# Fitting an antibody to a charged and oily surface of ZapA

This site on ZapA, a cell division protein from Bacillota, posed a problem of mixed chemistry. A helix presented acids and arginines close together, so a charge that suited one neighbor risked repelling the next. Beside it, a strand and loop offered nonpolar side chains and backbone groups. An antibody Fv had to accommodate both.

Target sequence: MNEDQKNKLTVMIFGQQYKIVGNASSNYMRMIAGHVDDKMRQIAESNPRLDTTKIAVLTAVNIADEYFRLKEEYDELVKLLEE

Starting Fv: VH: QVQLVESGGGLVKPGGSLRLSCAASGFTISNLFMSWVRQAPGKGLEWVGRIRNRLYRYTTDYAAPVKGRFTFSRDDSKNTLYLQMSSLKTEDTALYYCTTDPYSYDGDEEVVNYWGQGTLVTVSS VL: DIQMTQSPSSLSASVGDRVTITCRASQSIFSYLNWYQQKPGKAPKFLIYAASNLAGGVPSRFRGSGSGTDFTLTISSLQPEDFATYYCQQTMYSRYTFGQGTKVEIK

Predicted starting complex, target first:
């Protein structure tokens, strides 16, 4: 809501610069941007026929998969601790 | 002041082994990817490879001519990068630089690329 | 591996000249292209990153441009300290590659 309390920075993702605004620290936001950038480059190298839009979508799918796998592991750990 | 200092170069016979070190001072390497670049006398720059940080589990990429013969490692607690070379060939004769990987950020929001002065490896009968 | 081809391999120029060096990648590297300057007996110096961004402390007479496969480094008015060898480097793919270098000499 209040933009004066948000960090603003410019990052490079897949060769393009983006202005990112967020509540996290600049170092954390750069880490996230670097992770997305690295994933996009890996996918582009493995899939040389894809255009940038498809690379971005496939990157989002891969990151979503990582999230749900980690969430499943987390939910199992929580379930064990509740016993 | 920022500094990278390579050491461990020298004369070695073909088939031999050598271990290079790169000590960093004035900055911390723990969050950075690190690279080795070599330059044969009178020749151009040749990328040797990269080692990623702990977040990426120290995974590595090697240039084709050295893959299987060179191994990178790092000790972040000593702020030091290592290059283990084996099965050395005369073609490996070069000045070996350690450098930060391009696009590295050292927490200052500036893109940095630091280089050492190199250590000479000579592979000769 | 991606081949990086620089043109020319060498050139002779006078102080004050505009110098243009080109770098061509064998396939698209988008904007993942760096430029380095190296003087004899010295380590390379970082000049340009991401095709067009000046590294810290680099004079504004240096300019990088291009994307995809074709890139240029331009020095708008050559100075005595600019006589050096210049290298391009792609960092798009897992194995980075340098161009063969362009030597800029005093005419």
């Amino acid at each position: 809501m209040n933009e004066d309390q948000k960090n603003k920075l410019t990052v490079m993702i897949f060769g393009q610069q983006y202005k990112i605004v967020g509540n996290a620290s600049s170092n954390y936001m750069r880490m996230i941007a670097g992770h997305v950038d690295d994933k996009m480059r890996q996918i582009a190298e493995s899939n040389p026929r894809l255009d940038t839009t498809k690379i971005a979508v496939l990157t989002a799918v891969n990151i979503a998969d990582e999230y749900f796998r980690l969430k499943e592991e987390y939910d199992e750990l929580v379930k064990l601790l509740e016993e | 002041q920022v500094q990278l200092v390579e050491s461990g170069g020298g004369l070695v016979k073909p088939g031999g082994s050598l271990r290079l070190s790169c000590a960093a001072s004035g900055f911390t390497i723990s969050n950075l990817f690190m690279s080795w670049v070599r330059q044969a006398p009178g020749k151009g720059l040749e990328w040797v490879g990269r080692i990623r940080n702990r977040l990426y589990r120290y995974t590595t990429d090697y240039a084709a001519p050295v893959k299987g013969r060179f191994t990178f490692s790092r000790d972040d607690s000593k702020n030091t990068l290592y290059l283990q070379m084996s099965s050395l060939k005369t073609e490996d004769t070069a000045l070996y630089y350690c450098t930060t990987d391009p696009y590295s950020y050292d927490g200052d929001e500036e893109v940095v690329n630091y280089w050492g002065q190199g250590t000479l490896v000579t592979v000769s009968s | 591996d991606i081949q990086m081809t620089q043109s020319p391999s060498s050139l002779s120029a006078s102080v004050g000249d505009r110098v243009t060096i080109t770098c061509r990648a064998s396939q698209s590297i988008f904007s993942y292209l760096n430029w380095y300057q190296q003087k004899p007996g010295k380590a390379p110096k970082f000049l340009i990153y991401a095709a067009s961004n000046l590294a810290g402390g680099v004079p504004s007479r240096f300019r990088g441009s291009g994307s995809g496969t074709d890139f240029t480094l331009t020095i708008s008015s050559l100075q005595p300290e600019d006589f050096a060898t210049y290298y391009c480097q792609q960092t798009m793919y897992s194995r980075y590659t340098f161009g063969q270098g362009t030597k800029v000499e005093i005419k």

All structures and binding outcomes here were computed, and none was checked by experiment. Numbering is sequential along each chain. Antibody residues are marked heavy or light, and unmarked residues belong to ZapA. Each step was compared with the template, meaning the best design up to that point.

## 1. Light S94E

Light S94, in CDR-L3, hydrogen-bonded to E45 through both backbone and side chain. With glutamate there, contact with ZapA was predicted to weaken, and the starting design remained the template. The variant had no reliable docking arrangement. Replacing a hydroxyl donor with an acid beside another acid probably turned attraction into repulsion.

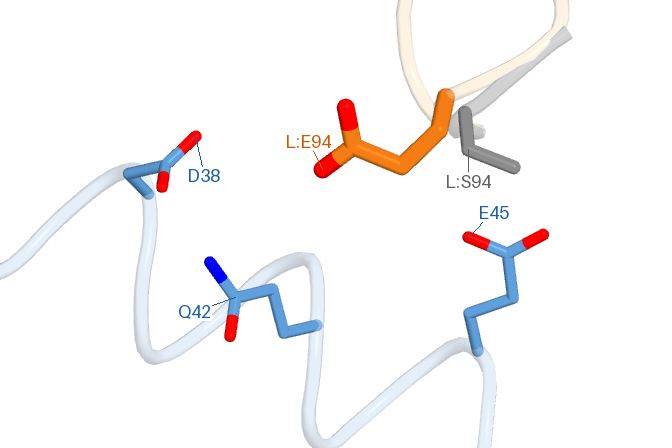
Light S94E overlaid near ZapA D38, Q42 and E45, with the old side chain gray, the new one orange and target residues blue. The close-ups each come from a single predicted structure, whose polar contacts are dashed; some don't hold up in repeat predictions, and the text doesn't count them.

## 2. Heavy Y105E + light F30A + light Y96V

Heavy Y105 in CDR-H3 rested against R30, light F30 in CDR-L1 lay on F14, and light Y96 in CDR-L3 only grazed R41. Predicted binding worsened, and the set was dropped. The complex could not be modelled with confidence. Removing three aromatic rings may have cost too much contact surface, but no single substitution could be blamed.

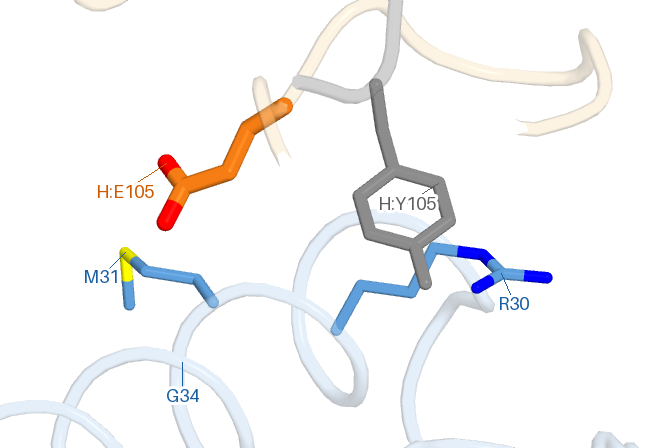
Heavy Y105E overlaid near ZapA R30, M31 and G34.

## 3. Heavy F33Y

Heavy F33, in CDR-H1, had no consistent contact with ZapA. After the substitution, the antibody was expected to hold on more tightly, and this became the template. Heavy Y33 lay against D38 and hydrogen-bonded to it. The added hydroxyl apparently gave the carboxylate a partner, outweighing the loss of light Y32's packing against M12 and G15.

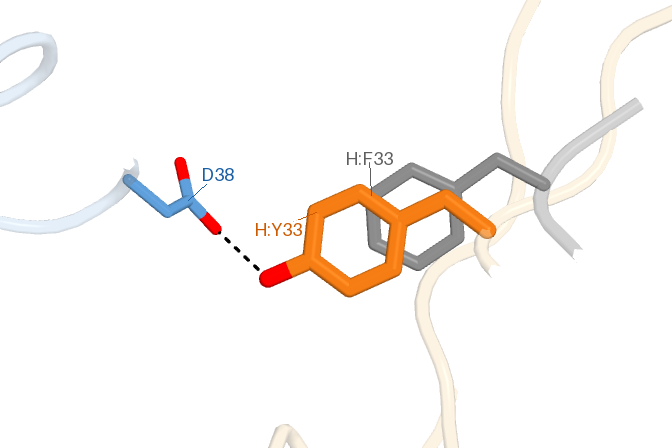
Heavy F33Y beside ZapA D38.

## 4. Heavy Y105F

In this template, heavy Y105 leaned on R30 and hydrogen-bonded to the backbone of M12. With phenylalanine, the modelled interaction weakened, so tyrosine stayed. The ring still met R30, but the hydrogen bond was gone, suggesting that the hydroxyl helped tie CDR-H3 to the target's strand in this pose.

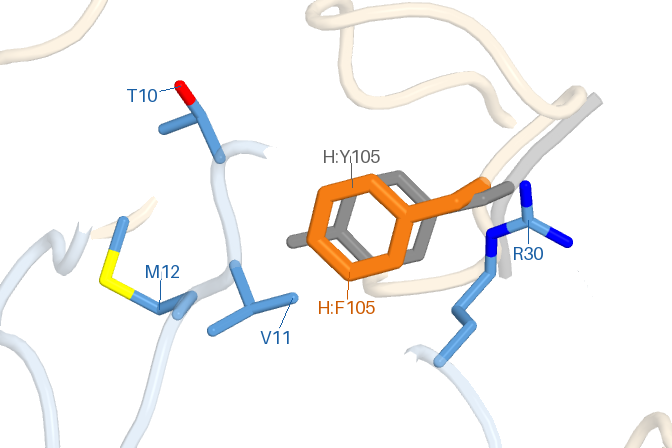
Heavy Y105F with ZapA T10, V11, M12 and R30.

## 5. Light Y93L

Light Y93, in CDR-L3, lay against E45. Computed binding with leucine worsened, and the template was unchanged. No dependable pose emerged. A flat ring with a polar tip may suit the flank of a glutamate better than a branched hydrocarbon does.

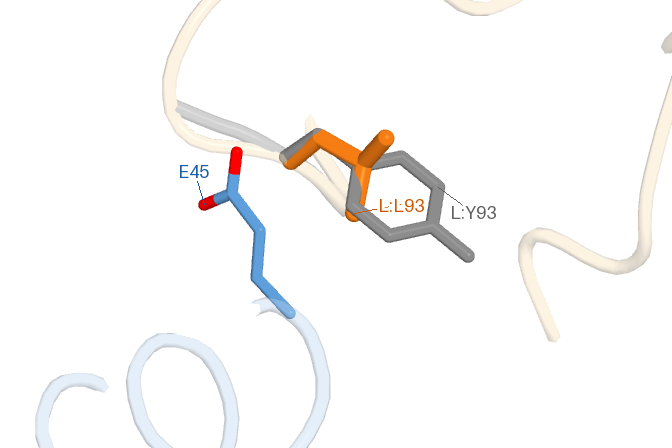
Light Y93L beside ZapA E45.

## 6. Heavy G107W

Heavy G107, in CDR-H3, hydrogen-bonded to R30 through its backbone. With tryptophan, the antibody was predicted to grip more loosely than the template, which was kept. The indole settled against R30, but the backbone bond disappeared. Glycine may have allowed a loop shape that a bulky residue could not adopt.

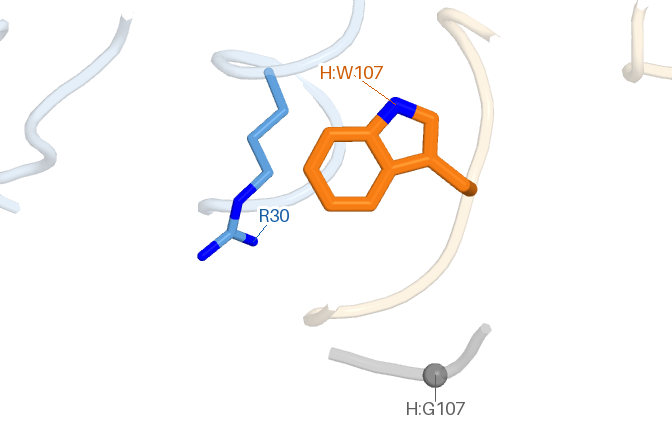
Heavy G107W overlaid beside ZapA R30.

## 7. Heavy Y105L + heavy D108Y + light Y32A

Heavy Y105 contacted R30 and the M12 backbone, while the backbone of heavy D108 bonded to R30. Light Y32, in CDR-L1, touched F14 and R41 and hydrogen-bonded to D37 and the F14 backbone. Predicted contact weakened sharply, and the set was rejected. The variant could not be placed reliably. Plausibly both chains lost anchors at once, though the individual costs could not be separated.

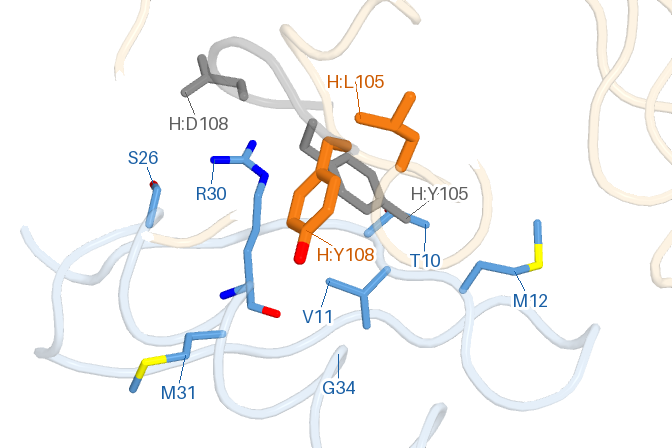
Heavy D108Y + heavy Y105L overlaid near ZapA M12, R30 and M31.

## 8. Heavy R52N

Heavy R52, in CDR-H2, formed a salt bridge with D38. Modelled binding with asparagine worsened, so arginine was retained. The variant's position on ZapA was uncertain. Asparagine is shorter and neutral, and presumably offered neither the reach nor the charge to pair with D38.

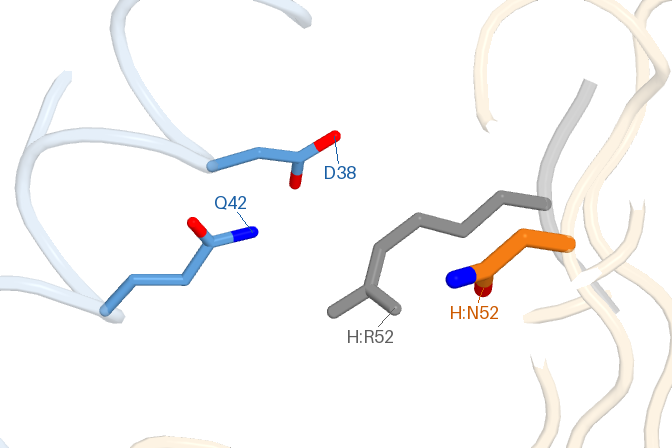
Heavy R52N with ZapA D38 and Q42.

## 9. Heavy R52P + heavy Y105L + light Y49F

Heavy R52 paired with D38, heavy Y105 engaged M12 and R30, and light Y49, a framework residue, just brushed M12. The expected hold was far looser than the template's, and nothing was carried forward. No trustworthy pose was found. Steps 4 and 8 suggested that both heavy positions were sensitive, and proline may also have strained CDR-H2. The effect of light Y49F alone remained unknown.

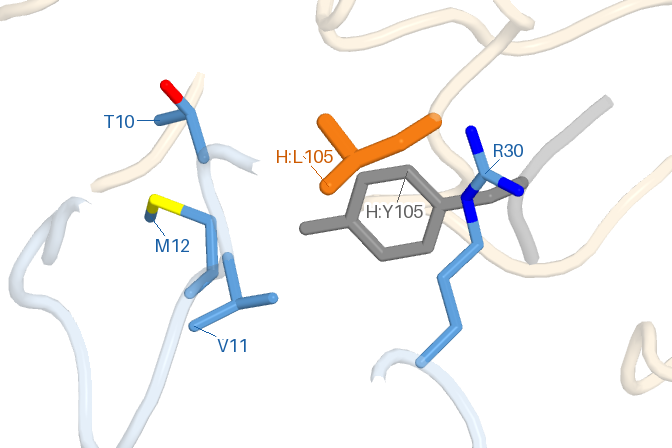
Heavy Y105L with ZapA T10, V11, M12 and R30.

## 10. Light Y32D

Light Y32 spanned loop and helix, touching F14 and R41 while bonding to the F14 backbone and D37. With aspartate, computed contact weakened greatly, and the template stood. The variant lacked a credible pose. An acid might have paired with R41, but this one removed the ring and probably brought negative charge too close to D37.

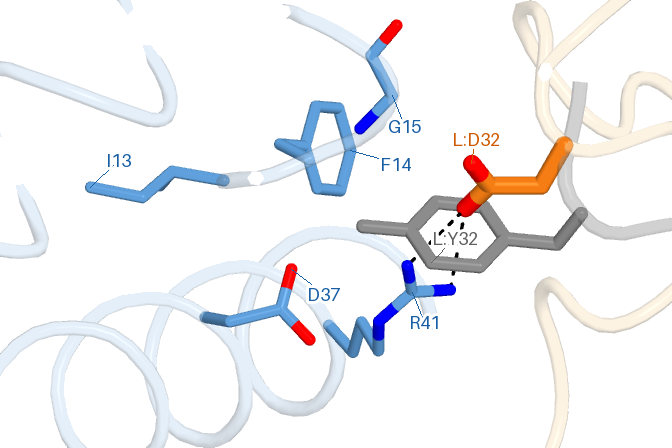
Light Y32D among ZapA F14, G15, D37 and R41.

## 11. Light F30L

Light F30 sat against the ring of F14. Predicted binding with leucine improved, giving a new template. Light L30 kept the F14 contact, and nearby light Y32 regained its packing against M12 and G15. A somewhat smaller hydrophobic residue may have let CDR-L1 seat more closely while still covering F14.

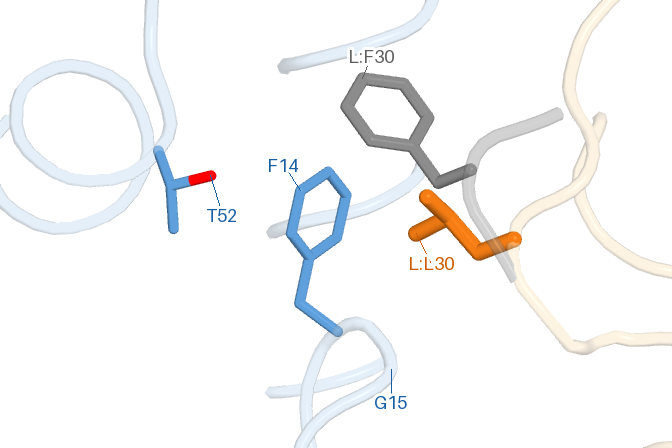
Light F30L with ZapA F14, G15 and T52.

## 12. Heavy Y105K + heavy D106Y + light Y93V

In this template, heavy Y105 had no persistent contact, heavy D106 skimmed R30, and light Y93 rested on E45. The modelled grip loosened, and the set was discarded. Heavy K105 reached G34 but sat close to the positive R41, heavy Y106 found no stable partner, and light V93 still touched E45. Charge repulsion was one plausible cost, although the lysine was never tested alone.

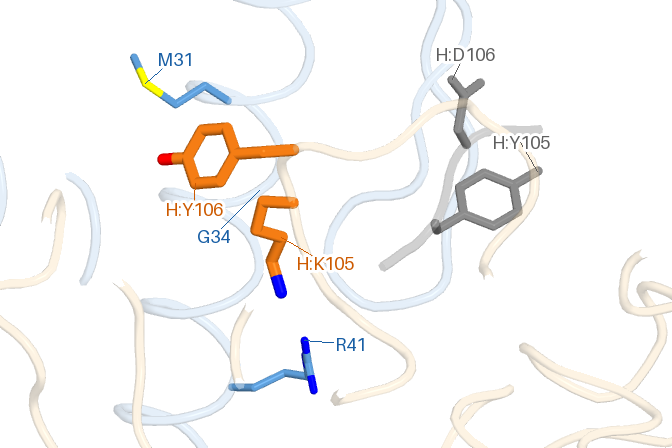
Heavy Y105K + heavy D106Y overlaid near ZapA M31, G34 and R41.

## 13. Heavy Y56S

Heavy Y56, in CDR-H2, lay across H35 and D38. With serine, contact was predicted to strengthen, and the variant became the template. Heavy S56 gave up that packing and hydrogen-bonded to H35. A short polar side chain apparently suited this polar stretch of helix better than a bulky ring.

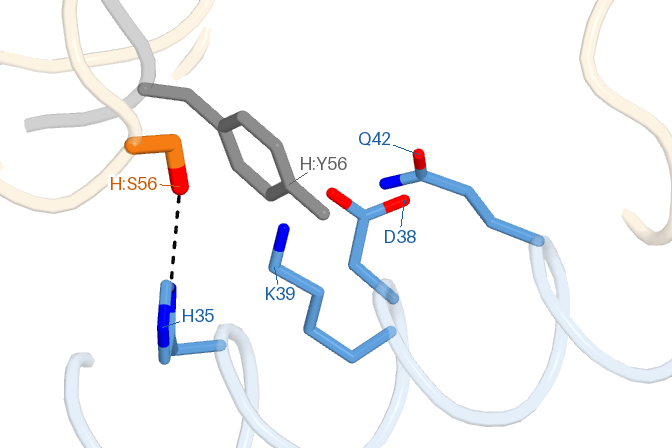
Heavy Y56S with ZapA H35, D38, K39 and Q42.

## 14. Heavy N31D + heavy P102I + light M92F

Heavy N31 in CDR-H1 touched M31, heavy P102 in CDR-H3 had no regular contact, and light M92 in CDR-L3 lay against F14 and R41. Computed binding improved, and all three substitutions entered the template. Heavy D31 still touched M31, and heavy I102 remained without a steady partner. Light F92 kept both contacts and added a backbone hydrogen bond to R41. An aromatic ring could suit both phenylalanine and arginine as neighbors, but the gain belonged to the set as a whole.

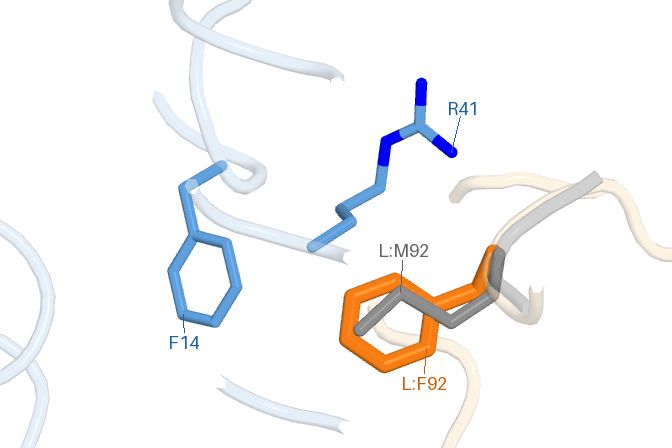
Light M92F with ZapA F14 and R41.

## 15. Light Y32R

Light Y32 now touched M12, F14, G15, D37 and R41, with hydrogen bonds to D37 and the backbones of F14 and G15. With arginine, the predicted hold was much looser, so tyrosine stayed.

Light R32 formed a salt bridge with D37, but it pressed against the like-charged R41 and lost the strand and loop contacts. Elsewhere, heavy D31 gained a bond to N27 and heavy L55 met I32, while heavy Y105 left V11 and light A50 left M12. Together with step 10, this suggested that either charge meets a repelling neighbor here, whereas a neutral tyrosine can bridge the whole site.

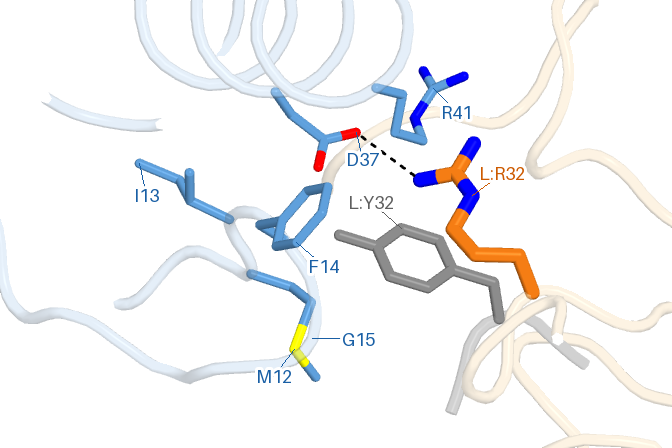
Light Y32R among ZapA M12, F14, G15, D37 and R41.

## 16. Heavy V111L

Heavy V111, in CDR-H3, made no sustained contact with ZapA. With leucine, the interaction was expected to persist about unchanged, and the template was kept. Leucine did not engage the target either, which probably explains why the extra carbon mattered so little.

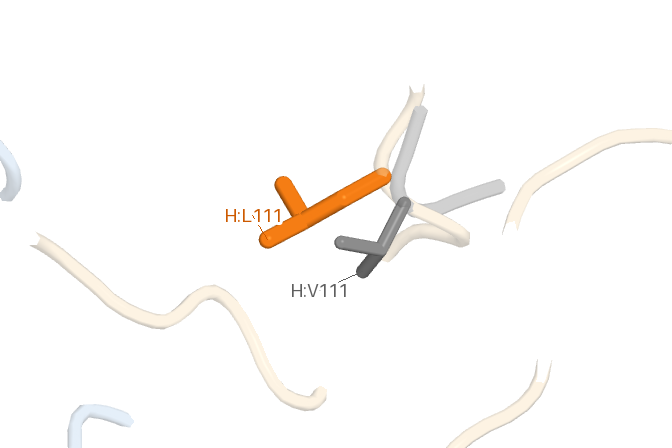
Close-up of heavy V111L, with no ZapA residue near enough to draw.

## 17. Light N53S

Light N53, in CDR-L2, had bonded to Q17 in the starting design but had no steady partner in this template. Predicted binding with serine held about level, and the substitution was not adopted. Serine also made no lasting contact, so there was apparently little to gain or lose.

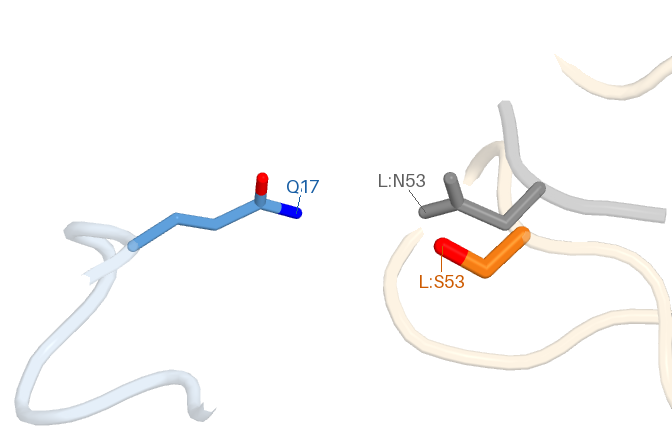
Light N53S near ZapA Q17.

## The resulting design

The best design came from step 14 and carried heavy N31D + F33Y + Y56S + P102I with light F30L + M92F. It was predicted to bind far better than the starting Fv, although confidence in its modelled interface was only moderate.

Final Fv: VH: QVQLVESGGGLVKPGGSLRLSCAASGFTISDLYMSWVRQAPGKGLEWVGRIRNRLSRYTTDYAAPVKGRFTFSRDDSKNTLYLQMSSLKTEDTALYYCTTDIYSYDGDEEVVNYWGQGTLVTVSS VL: DIQMTQSPSSLSASVGDRVTITCRASQSILSYLNWYQQKPGKAPKFLIYAASNLAGGVPSRFRGSGSGTDFTLTISSLQPEDFATYYCQQTFYSRYTFGQGTKVEIK

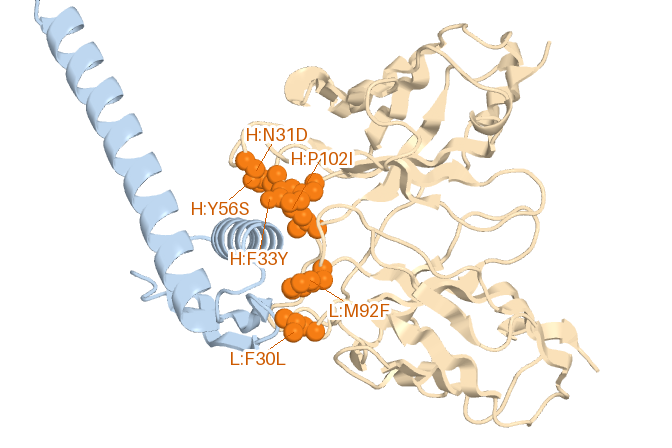
The whole final complex, with ZapA pale blue, the antibody pale orange and side chains that differ from the start as orange spheres.

## What this site wants from a binder

On the light chain, the predictions favored tyrosine at 32, a neutral ring able to bond to D37 and the F14–G15 backbone while lying against R41. Around F14, they favored hydrophobic cover from light L30 and light F92, though the latter was tested only in combination. At E45, the preferred partners were the ring of light Y93 and the small hydroxyl of light S94.

On the heavy chain, the predictions favored meeting D38 with both a positive charge and a hydrogen-bond donor, heavy R52 and heavy Y33. H35 suited the short, polar heavy S56. In CDR-H3, glycine was preferred to tryptophan at heavy 107, and no variant that replaced heavy Y105 did as well as its template. That tyrosine ended against V11 and M12, with heavy D106 forming a salt bridge to R30.

The predictions argued against either charge at light 32, an acid facing E45, and removal of the arginine that paired with D38. Conservative swaps at heavy 111 and light 53, which lacked steady contacts, offered little. Overall, they favored neutral hydrogen-bonding groups where the target's opposite charges crowded together, and charged groups where a clear partner was within reach.